# Shaping an antibody interface on the resolvase RecU

The surface covered by this antibody Fv spans several strands, their adjoining loops and the flanking helices of RecU, a bacterial Holliday junction resolvase. All structures and binding outcomes described here come from computation, and none has been measured.

Target sequence: MTVWKSHGLRGDALESLLLKTHDYYRSKQLARIDKIHVPVKVVELDERGMITKAYFEKKSTIDFQGVIQGVGVAFEAKETHQKNLPLYNIHEHQVEFMRDIDAQGGLTFIIVHFKFNDTYFLIPYEVVRDYYYGKTRKSIPYSAMNAQYKIELTAMGVLNYLPALNNYVREKMKEQKK

Starting Fv: VH: QVQLQESGPGLVKPSETLSLTCTVSGFPIEFSFLHWVRQAPGKGLEWLGVIFFQERTNYNTPFTSRLTISVDTSKNQFSLKLSSVTAADTAVYYCARLFNFGLAHWGQGTLVTVSS VL: EIVLTQSPDFQSVTPKEKVTITCRASQSSDDYLHWYQQKPDQSPKLLIKHASFLQSGIPSRFSGSGSGTDFTLTINSLEAEDAATYYCQQNGLGYFTFGQGTKLEIK

Predicted complex (target, then binder):
Amino acid sequence: MTVWKSHGLRGDALESLLLKTHDYYRSKQLARIDKIHVPVKVVELDERGMITKAYFEKKSTIDFQGVIQGVGVAFEAKETHQKNLPLYNIHEHQVEFMRDIDAQGGLTFIIVHFKFNDTYFLIPYEVVRDYYYGKTRKSIPYSAMNAQYKIELTAMGVLNYLPALNNYVREKMKEQKK
Amino acid sequence: QVQLQESGPGLVKPSETLSLTCTVSGFPIEFSFLHWVRQAPGKGLEWLGVIFFQERTNYNTPFTSRLTISVDTSKNQFSLKLSSVTAADTAVYYCARLFNFGLAHWGQGTLVTVSS
Amino acid sequence: EIVLTQSPDFQSVTPKEKVTITCRASQSSDDYLHWYQQKPDQSPKLLIKHASFLQSGIPSRFSGSGSGTDFTLTINSLEAEDAATYYCQQNGLGYFTFGQGTKLEIK
Repeated sequence: MTVWKSHGLRGDALESLLLKTHDYYRSKQLARIDKIHVPVKVVELDERGMITKAYFEKKSTIDFQGVIQGVGVAFEAKETHQKNLPLYNIHEHQVEFMRDIDAQGGLTFIIVHFKFNDTYFLIPYEVVRDYYYGKTRKSIPYSAMNAQYKIELTAMGVLNYLPALNNYVREKMKEQKK
Repeated sequence: QVQLQESGPGLVKPSETLSLTCTVSGFPIEFSFLHWVRQAPGKGLEWLGVIFFQERTNYNTPFTSRLTISVDTSKNQFSLKLSSVTAADTAVYYCARLFNFGLAHWGQGTLVTVSS
Repeated sequence: EIVLTQSPDFQSVTPKEKVTITCRASQSSDDYLHWYQQKPDQSPKLLIKHASFLQSGIPSRFSGSGSGTDFTLTINSLEAEDAATYYCQQNGLGYFTFGQGTKLEIK
């Protein structure tokens, strides 16, 4: 049984930026993106009513889902201290969900924060798929990041990923012509 | 073969609820982006709303209080309910699927007349 | 709400001529502008996605251009079968709106 840990609060720097970013996008009518919360089942309470043991009731889905410019999107947020994103941080059910969304013409990807140099990138589903099901590497290296998908953090604290996402849309449109 | 087909009553009385169903085939409904669009006689196209991920919806602003779109994956159907109808709701109603960044697949449309 | 205004509302055209239809958005929708054709008693048909990308199966005489607020659909050599009503549609801000339509008839 996997017990809920409060480390999510310490590791929420990227999530906090995204929530603030999504509030900004909603206020400007650019996008509606919600964080998908996994229901938690309480197993034990102490005599004060404090939760001492809990677990997730459902399998995790993709963390963020919504609509950007009329297109359905689903994406995960990941952080790493290394010069790579280890594949063990990416779960098969997440990749399968991404596959299903992609097959229906939706947009799905990972937003990664590389803490070693404080950079942010959009990783297209196709790149995630190729590394996850490829047998040659155990991580997606920083050197595989595409500069056109680099995300800038604004002075207002907005992680402005829409330009990177628009570039991804254009690439998908070009691939459909082939 | 992707197909969408609207069905439901062609005549609805004022103040009642307009209820339509779109039956789909050739694609998995549970991950699809499914739309309703209508067209009043002699008029242009009017977007009503979308449902995606089975339960998430965006509705056109004039309809937010009257419109419900839902999915029944076991029947490969999604539905429209528009409450408190008036003659202004008389239109051809289309279901449509967003695929690869456009409304690529459409039903044939069904005329619904709101009249006493 | 983004309002799309098409021009002209109606045009009587001669086969083989070049036809241009414009669509103006009340605020920028970037490239998220699409074009549809609708013949009488038929469902709309997607022609162009994202301002300029031709939908599979659409003849190459159709093309689209523009970005931001001003968009154009061009039919480079009109054929009789192209008599129809044409709609632009945008989906910026997560909400879909259509232009009022442009009806093309054959002279």

Residues are numbered sequentially along each chain. HC and LC mark the antibody's heavy and light chains, and unprefixed residues belong to RecU. Each variant is made from, and compared with, the best design so far, called the reference.

## Variant 1

LC Tyr32→Leu + LC Gly94→Ile gives a poorer predicted binder. In CDR-L1, LC Tyr32 lies against Gln69 and hydrogen-bonds to Asn166, while LC Gly94 in CDR-L3 only grazes the target. Leucine cannot supply that side-chain bond, a possible cause, but the variant has no reliable pose to inspect.

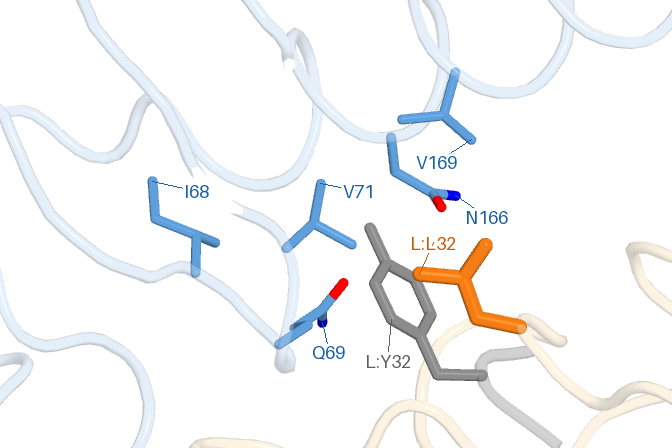
LC Tyr32→Leu near Gln69 and Asn166, with the old side chain gray, the new one orange and target residues blue. The close-ups each come from a single predicted structure, whose polar contacts are dashed; a bond that most other predictions lack is treated as absent in the text.

## Variant 2

HC Phe27→Trp + LC Phe96→Val is expected to reduce affinity. HC Phe27 in CDR-H1 merely brushes Gln104, whereas LC Phe96 in CDR-L3 covers Gly70. Valine may be too short to reach this glycine, although the new arrangement is uncertain.

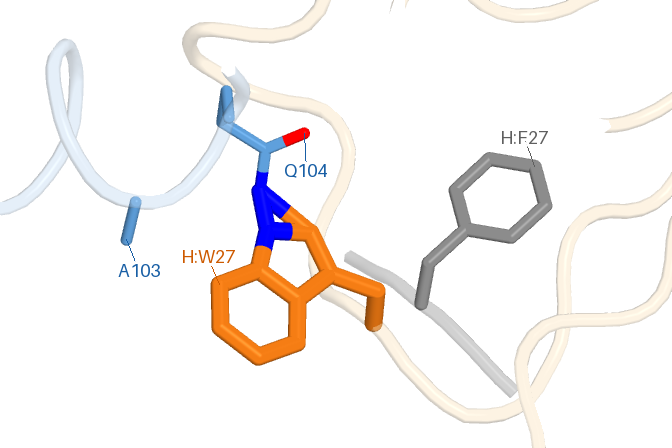
HC Phe27→Trp beside Ala103 and Gln104.

## Variant 3

HC Phe27→Leu + LC Phe96→Val is inferior by the score, again without a dependable pose. Both larger and smaller replacements for HC Phe27 accompany a decline, so suspicion falls on the shared loss of the ring over Gly70, though that swap is not isolated.

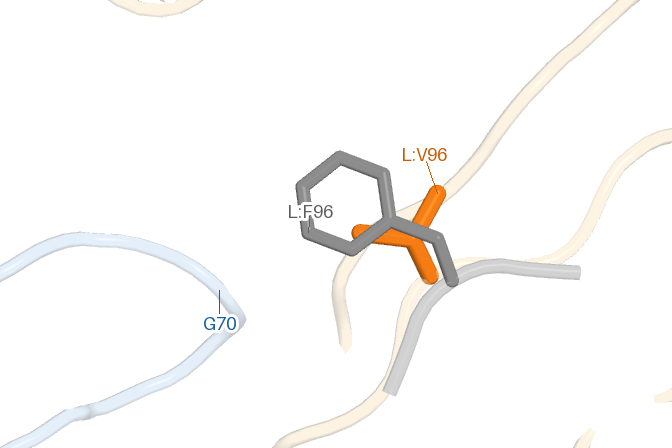
LC Phe96→Val beside Gly70.

## Variant 4

HC Phe31→Tyr + LC Asn91→Thr + LC Gly94→Leu is expected to enhance affinity greatly and becomes the reference. In CDR-H1, HC Tyr31 keeps the contact with helical Phe97 and trades Asp100 and Gln104 for Ile101. In CDR-L3, LC Thr91 retains only the backbone hydrogen bond with Gly70, while LC Gly92 takes over bonding to Gln69. Elsewhere, LC Phe53 leaves Lys177.

Where glycine made little contact, LC Leu94 lies along Gln29, Leu30, Ala31 and Arg32 and forms a backbone hydrogen bond with Gln29. This added burial plausibly contributes, but the three swaps share the credit. Isoleucine at this position in variant 1 may have suffered from its different branching or its companion swap.

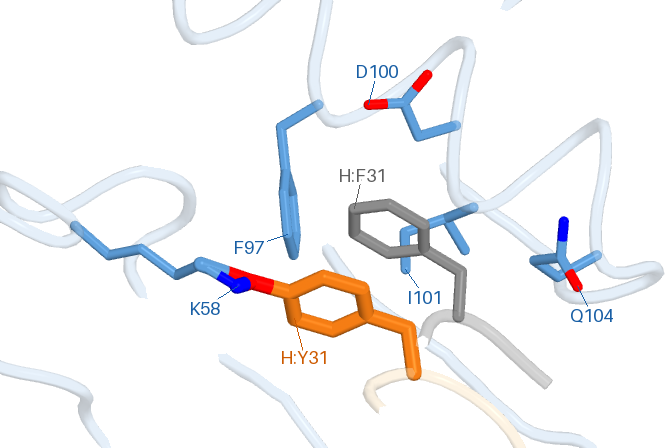
HC Phe31→Tyr among Phe97, Asp100, Ile101 and Gln104.

## Variant 5

With HC Phe52→Tyr + HC Phe99→Ile, the Fv is a far poorer predicted binder. HC Phe52 in CDR-H2 rests on Gly66 and Val67, and HC Phe99 in CDR-H3 on Gln104 and Gly105. The variant cannot be placed reliably; burying a hydroxyl or removing a flat ring from exposed backbone could each be costly.

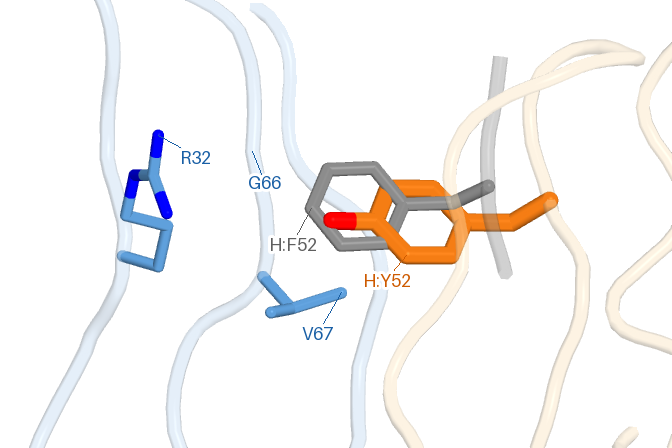
HC Phe52→Tyr near Arg32, Gly66 and Val67.

## Variant 6

HC Phe53→Leu + LC Lys49→Leu + LC Phe53→Met is markedly inferior by the score. In the reference, HC Phe53 of CDR-H2 meets Gln65 and Ile101. Framework LC Lys49 and CDR-L2's LC Phe53 both touch Met173, and the lysine hydrogen-bonds to Gln176. Removing both rings and this donor may explain why no credible pose remains.

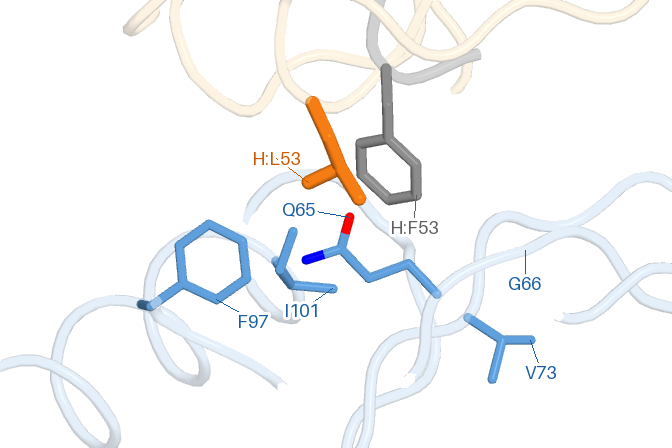
HC Phe53→Leu near Gln65, Val73 and Ile101.

## Variant 7

HC Ser32→Thr + HC Asn100→Asp is expected to reduce affinity. The CDR-H1 residue skims Gln104 before and after, while HC Asp100 in CDR-H3 stays against Gln176 and adds a hydrogen bond to it. These contacts do not explain the decline, though desolvating a new charge might.

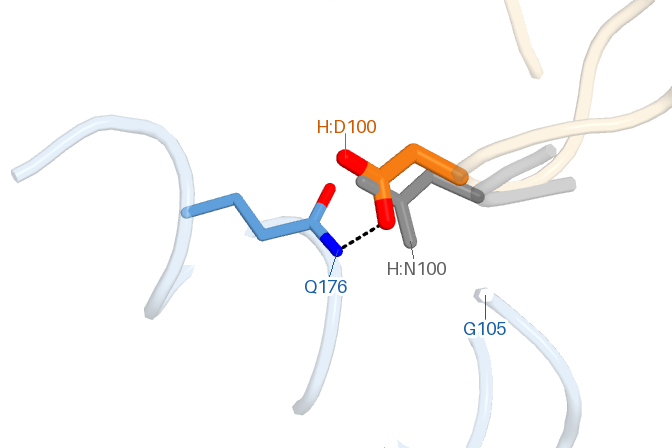
HC Asn100→Asp beside Gly105 and Gln176.

## Variant 8

HC Phe52→Asn + LC Tyr32→Val + LC His50→Leu yields a much poorer predicted binder. The swaps take rings away from Gly66 and Val67, from Gln69 and Asn166, and, in CDR-L2, from Met173. No trustworthy pose emerges, perhaps because several patches lose coverage together.

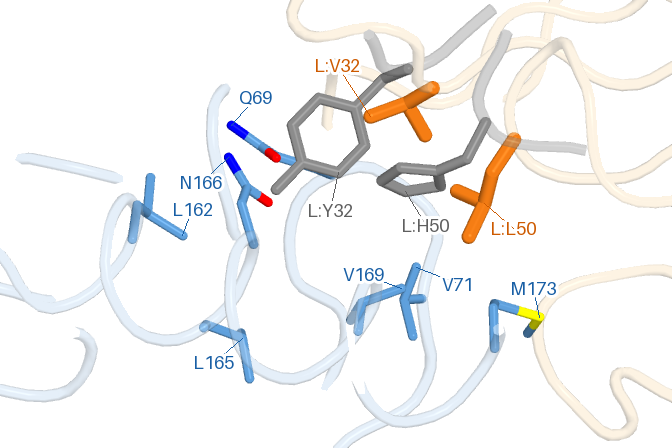
LC Tyr32→Val + LC His50→Leu near Gln69, Asn166, Val169 and Met173.

## Variant 9

HC Leu98→Glu + LC Asp30→Gly is far inferior by the score. HC Leu98 in CDR-H3 only grazes Gly70 and Gln104, and LC Asp30 in CDR-L1 has no steady partner, so lost contacts explain little. The new pose is uncertain, and a buried charge or a loosened loop could be responsible.

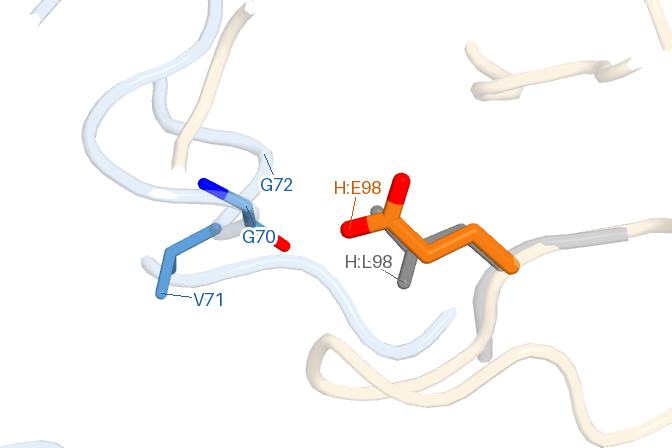
HC Leu98→Glu near Gly70, Val71 and Gly72, with the variant laid onto the earlier design's pose.

## Variant 10

HC Asn58→Ile + HC Asn100→Tyr makes a better predicted binder, and both swaps are carried forward. In CDR-H2, HC Ile58 reaches the strand residues Arg32 and Val67, where asparagine had no lasting contact. HC Tyr100 keeps Gln176 and settles against Gly105, bonding backbone to backbone. LC Asp30 also gains a hydrogen bond to Gln69. Either less polar side chain may help by burying more surface.

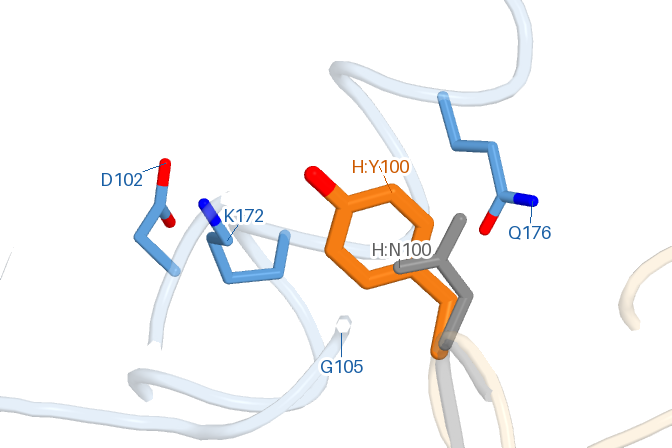
HC Asn100→Tyr among Asp102, Gly105, Lys172 and Gln176.

## Variant 11

For HC Phe33→His + HC Leu98→Ile + HC Phe99→Thr, reduced affinity is expected. HC His33 in CDR-H1 preserves contact with Val67 and Gly72, and HC Ile98 remains peripheral, but HC Thr99 holds only Gly105, losing Gln104. HC Arg97 gains a bond to the Gln104 backbone, and HC Tyr100 reaches Gly106 and Leu107. These gains may be outweighed as HC Ile58 leaves Val67 and HC Phe101 leaves Leu107 and Lys172.

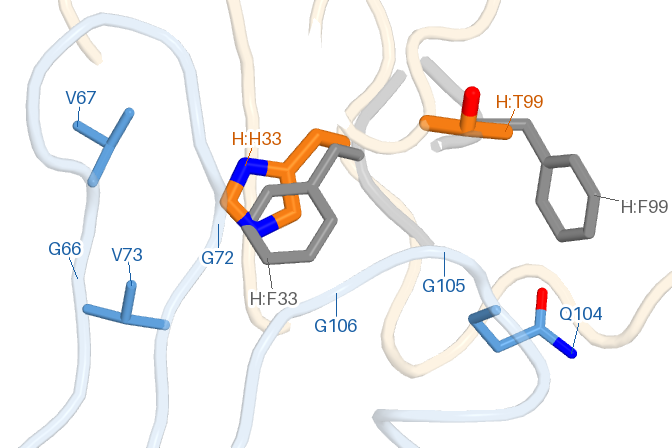
HC Phe33→His + HC Phe99→Thr near Val67, Gly72, Gln104 and Gly105.

## Variant 12

LC Leu94→Pro + LC Phe96→His produces a far poorer predicted binder. LC Leu94 shares a backbone hydrogen bond with Gln29, which rigid proline, lacking an amide hydrogen, could disrupt. Histidine also puts a more polar ring where phenylalanine covered Gly70. Without a reliable pose, both explanations remain tentative.

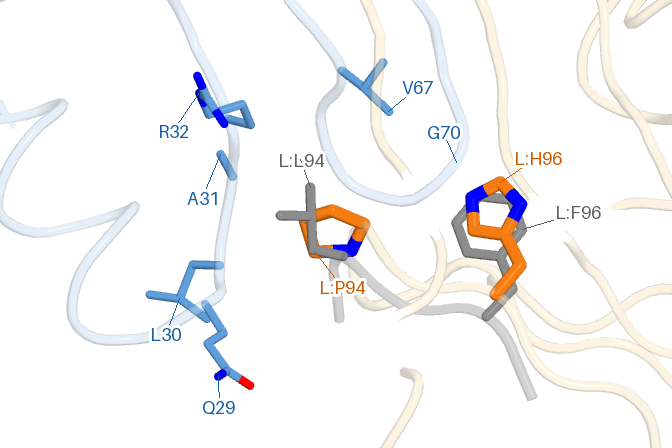
LC Leu94→Pro + LC Phe96→His near Gln29, Ala31, Arg32 and Gly70.

## Variant 13

HC Ile58→Tyr + LC His50→Met leaves predicted affinity about unchanged, and the reference stands. HC Tyr58 keeps Arg32 but loses Val67, and LC Met50 keeps Met173 but loses Val169. Other residues gain contacts with Leu30, Ala74 and Gly106 and shed some with Asp34, Val67 and Gly105, apparently an even exchange overall.

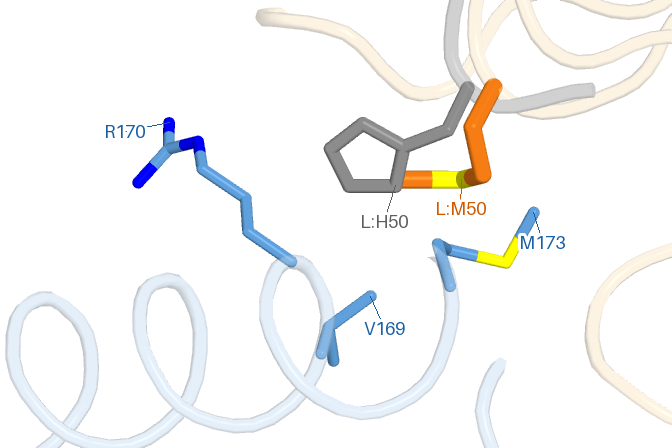
LC His50→Met beside Val169, Arg170 and Met173.

## Variant 14

HC Phe101→Trp + LC Leu94→Lys is expected to reduce affinity sharply. HC Phe101 of CDR-H3 occupies a largely hydrophobic pocket formed by Val71, Leu107, Val169, Lys172 and Met173. The variant's placement is unresolved, but tryptophan may overfill this pocket, and lysine would bring positive charge near Arg32.

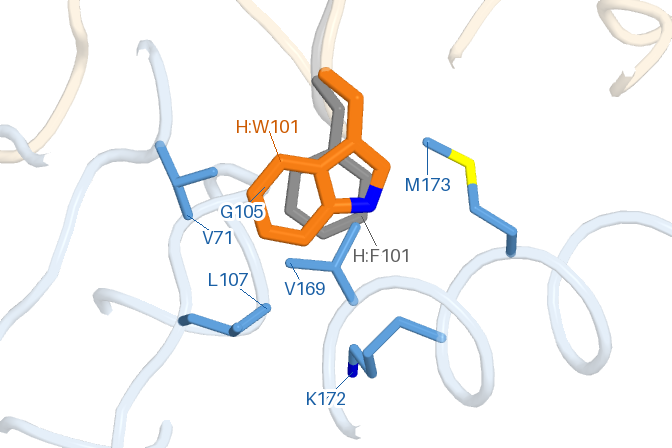
HC Phe101→Trp near Val71, Leu107, Val169 and Met173, with the variant laid onto the earlier design's pose.

## Variant 15

HC Thr57→Gln + HC Phe101→Glu is greatly inferior by the score. The pose shifts: HC Glu101 lies against Met156 instead of the pocket, and HC Gln57 in CDR-H2 lacks the earlier backbone hydrogen bond to Arg32. Other contacts with Asp34, Gln69 and Val169 also lapse. The nonpolar pocket probably disfavors a carboxylate.

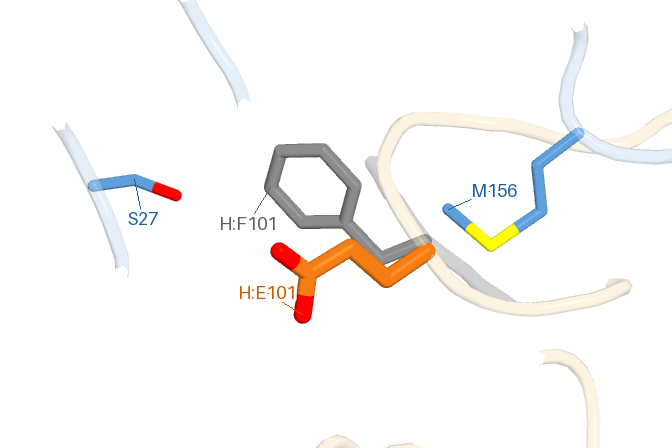
HC Phe101→Glu near Ser27 and Met156, with the old binder laid onto the new pose.

## Variant 16

HC Arg56→Leu + LC Gly92→Phe is superior by the score and becomes the reference. In CDR-H2, HC Leu56 gives up a salt bridge to Asp34 and scarcely reaches the target. In CDR-L3, LC Phe92 preserves the backbone bond to Gln69 and adds packing against it and Leu30. HC Leu98 now meets Val71, LC Thr91 rests on Gly70 and HC Tyr100 bonds to Asp102, although LC Asp30 releases Gln69. The new contacts seem to outweigh the lost ones.

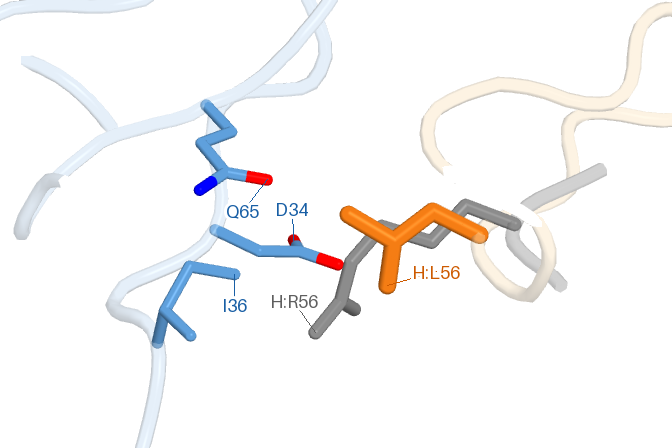
HC Arg56→Leu near Asp34, Ile36 and Gln65.

## Variant 17

HC Pro28→Ile + HC Phe101→Ile is expected to enhance affinity, and both swaps are kept. HC Ile28 in CDR-H1 still touches Gln104 and adds a backbone hydrogen bond to it, plausibly through the amide hydrogen that proline lacks. HC Ile101 retains Val71, Val169 and Met173 but relinquishes Leu107 and Lys172. Its smaller size may make room for HC Tyr100, which gains Gly106 and Met173. LC Asp31 also bonds to Asn166, while HC Phe53 loses Phe97. The two swaps' contributions cannot be separated.

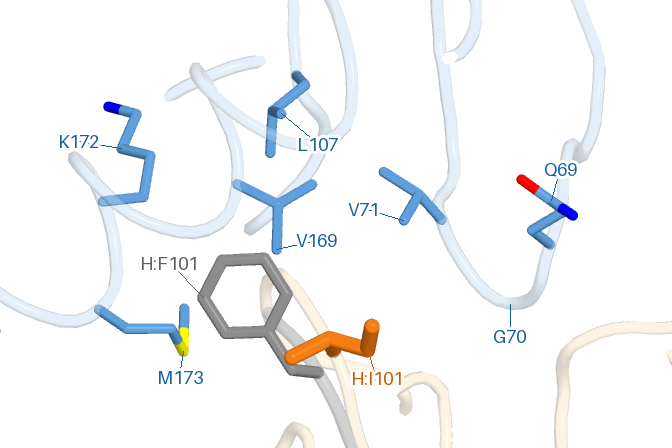
HC Phe101→Ile among Val71, Leu107, Val169, Lys172 and Met173.

## The final design and the preferences of RecU

Variant 17 is the best design overall and a far better predicted binder than the start. It combines the swaps of variants 4, 10, 16 and 17.

Final Fv: VH: QVQLQESGPGLVKPSETLSLTCTVSGFIIEYSFLHWVRQAPGKGLEWLGVIFFQELTIYNTPFTSRLTISVDTSKNQFSLKLSSVTAADTAVYYCARLFYIGLAHWGQGTLVTVSS VL: EIVLTQSPDFQSVTPKEKVTITCRASQSSDDYLHWYQQKPDQSPKLLIKHASFLQSGIPSRFSGSGSGTDFTLTINSLEAEDAATYYCQQTFLLYFTFGQGTKLEIK

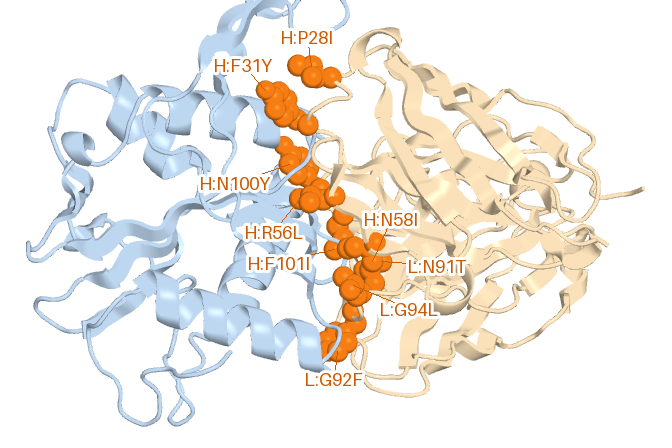
The final complex, with RecU pale blue, the Fv pale orange and side chains that differ from the start as orange spheres.

The predictions favor broad hydrophobic coverage secured by backbone hydrogen bonds, although each positional preference is inferred from combined swaps. On the heavy chain, they favor a moderately sized nonpolar residue, HC Ile101, against Val71, Val169 and Met173, with aromatic HC Phe99 and HC Tyr100 over the Gly105 loop. HC Ile28 and HC Tyr31 cover the helix bearing Gln104, while HC Phe33, HC Phe52, HC Phe53 and HC Ile58 present nonpolar faces to the strands.

On the light chain, they favor hydrophobic LC Phe92, LC Leu94 and LC Phe96 around the Gln29 and Gly70 loops, with the backbone bonds of CDR-L3 intact. Polar partners remain along the target's last helix and just beyond it: LC Tyr32 for Asn166, LC Asp31 for Arg170 and LC Lys49 for Gln176. The salt bridge to Asp34 appears dispensable.

The predictions disfavor designs with acidic residues at HC positions 98, 100 or 101, tryptophan at HC position 101, proline or lysine at LC position 94, or smaller or more polar replacements for HC Phe52, HC Phe99 and LC Phe96, the rings that cover the target's glycines.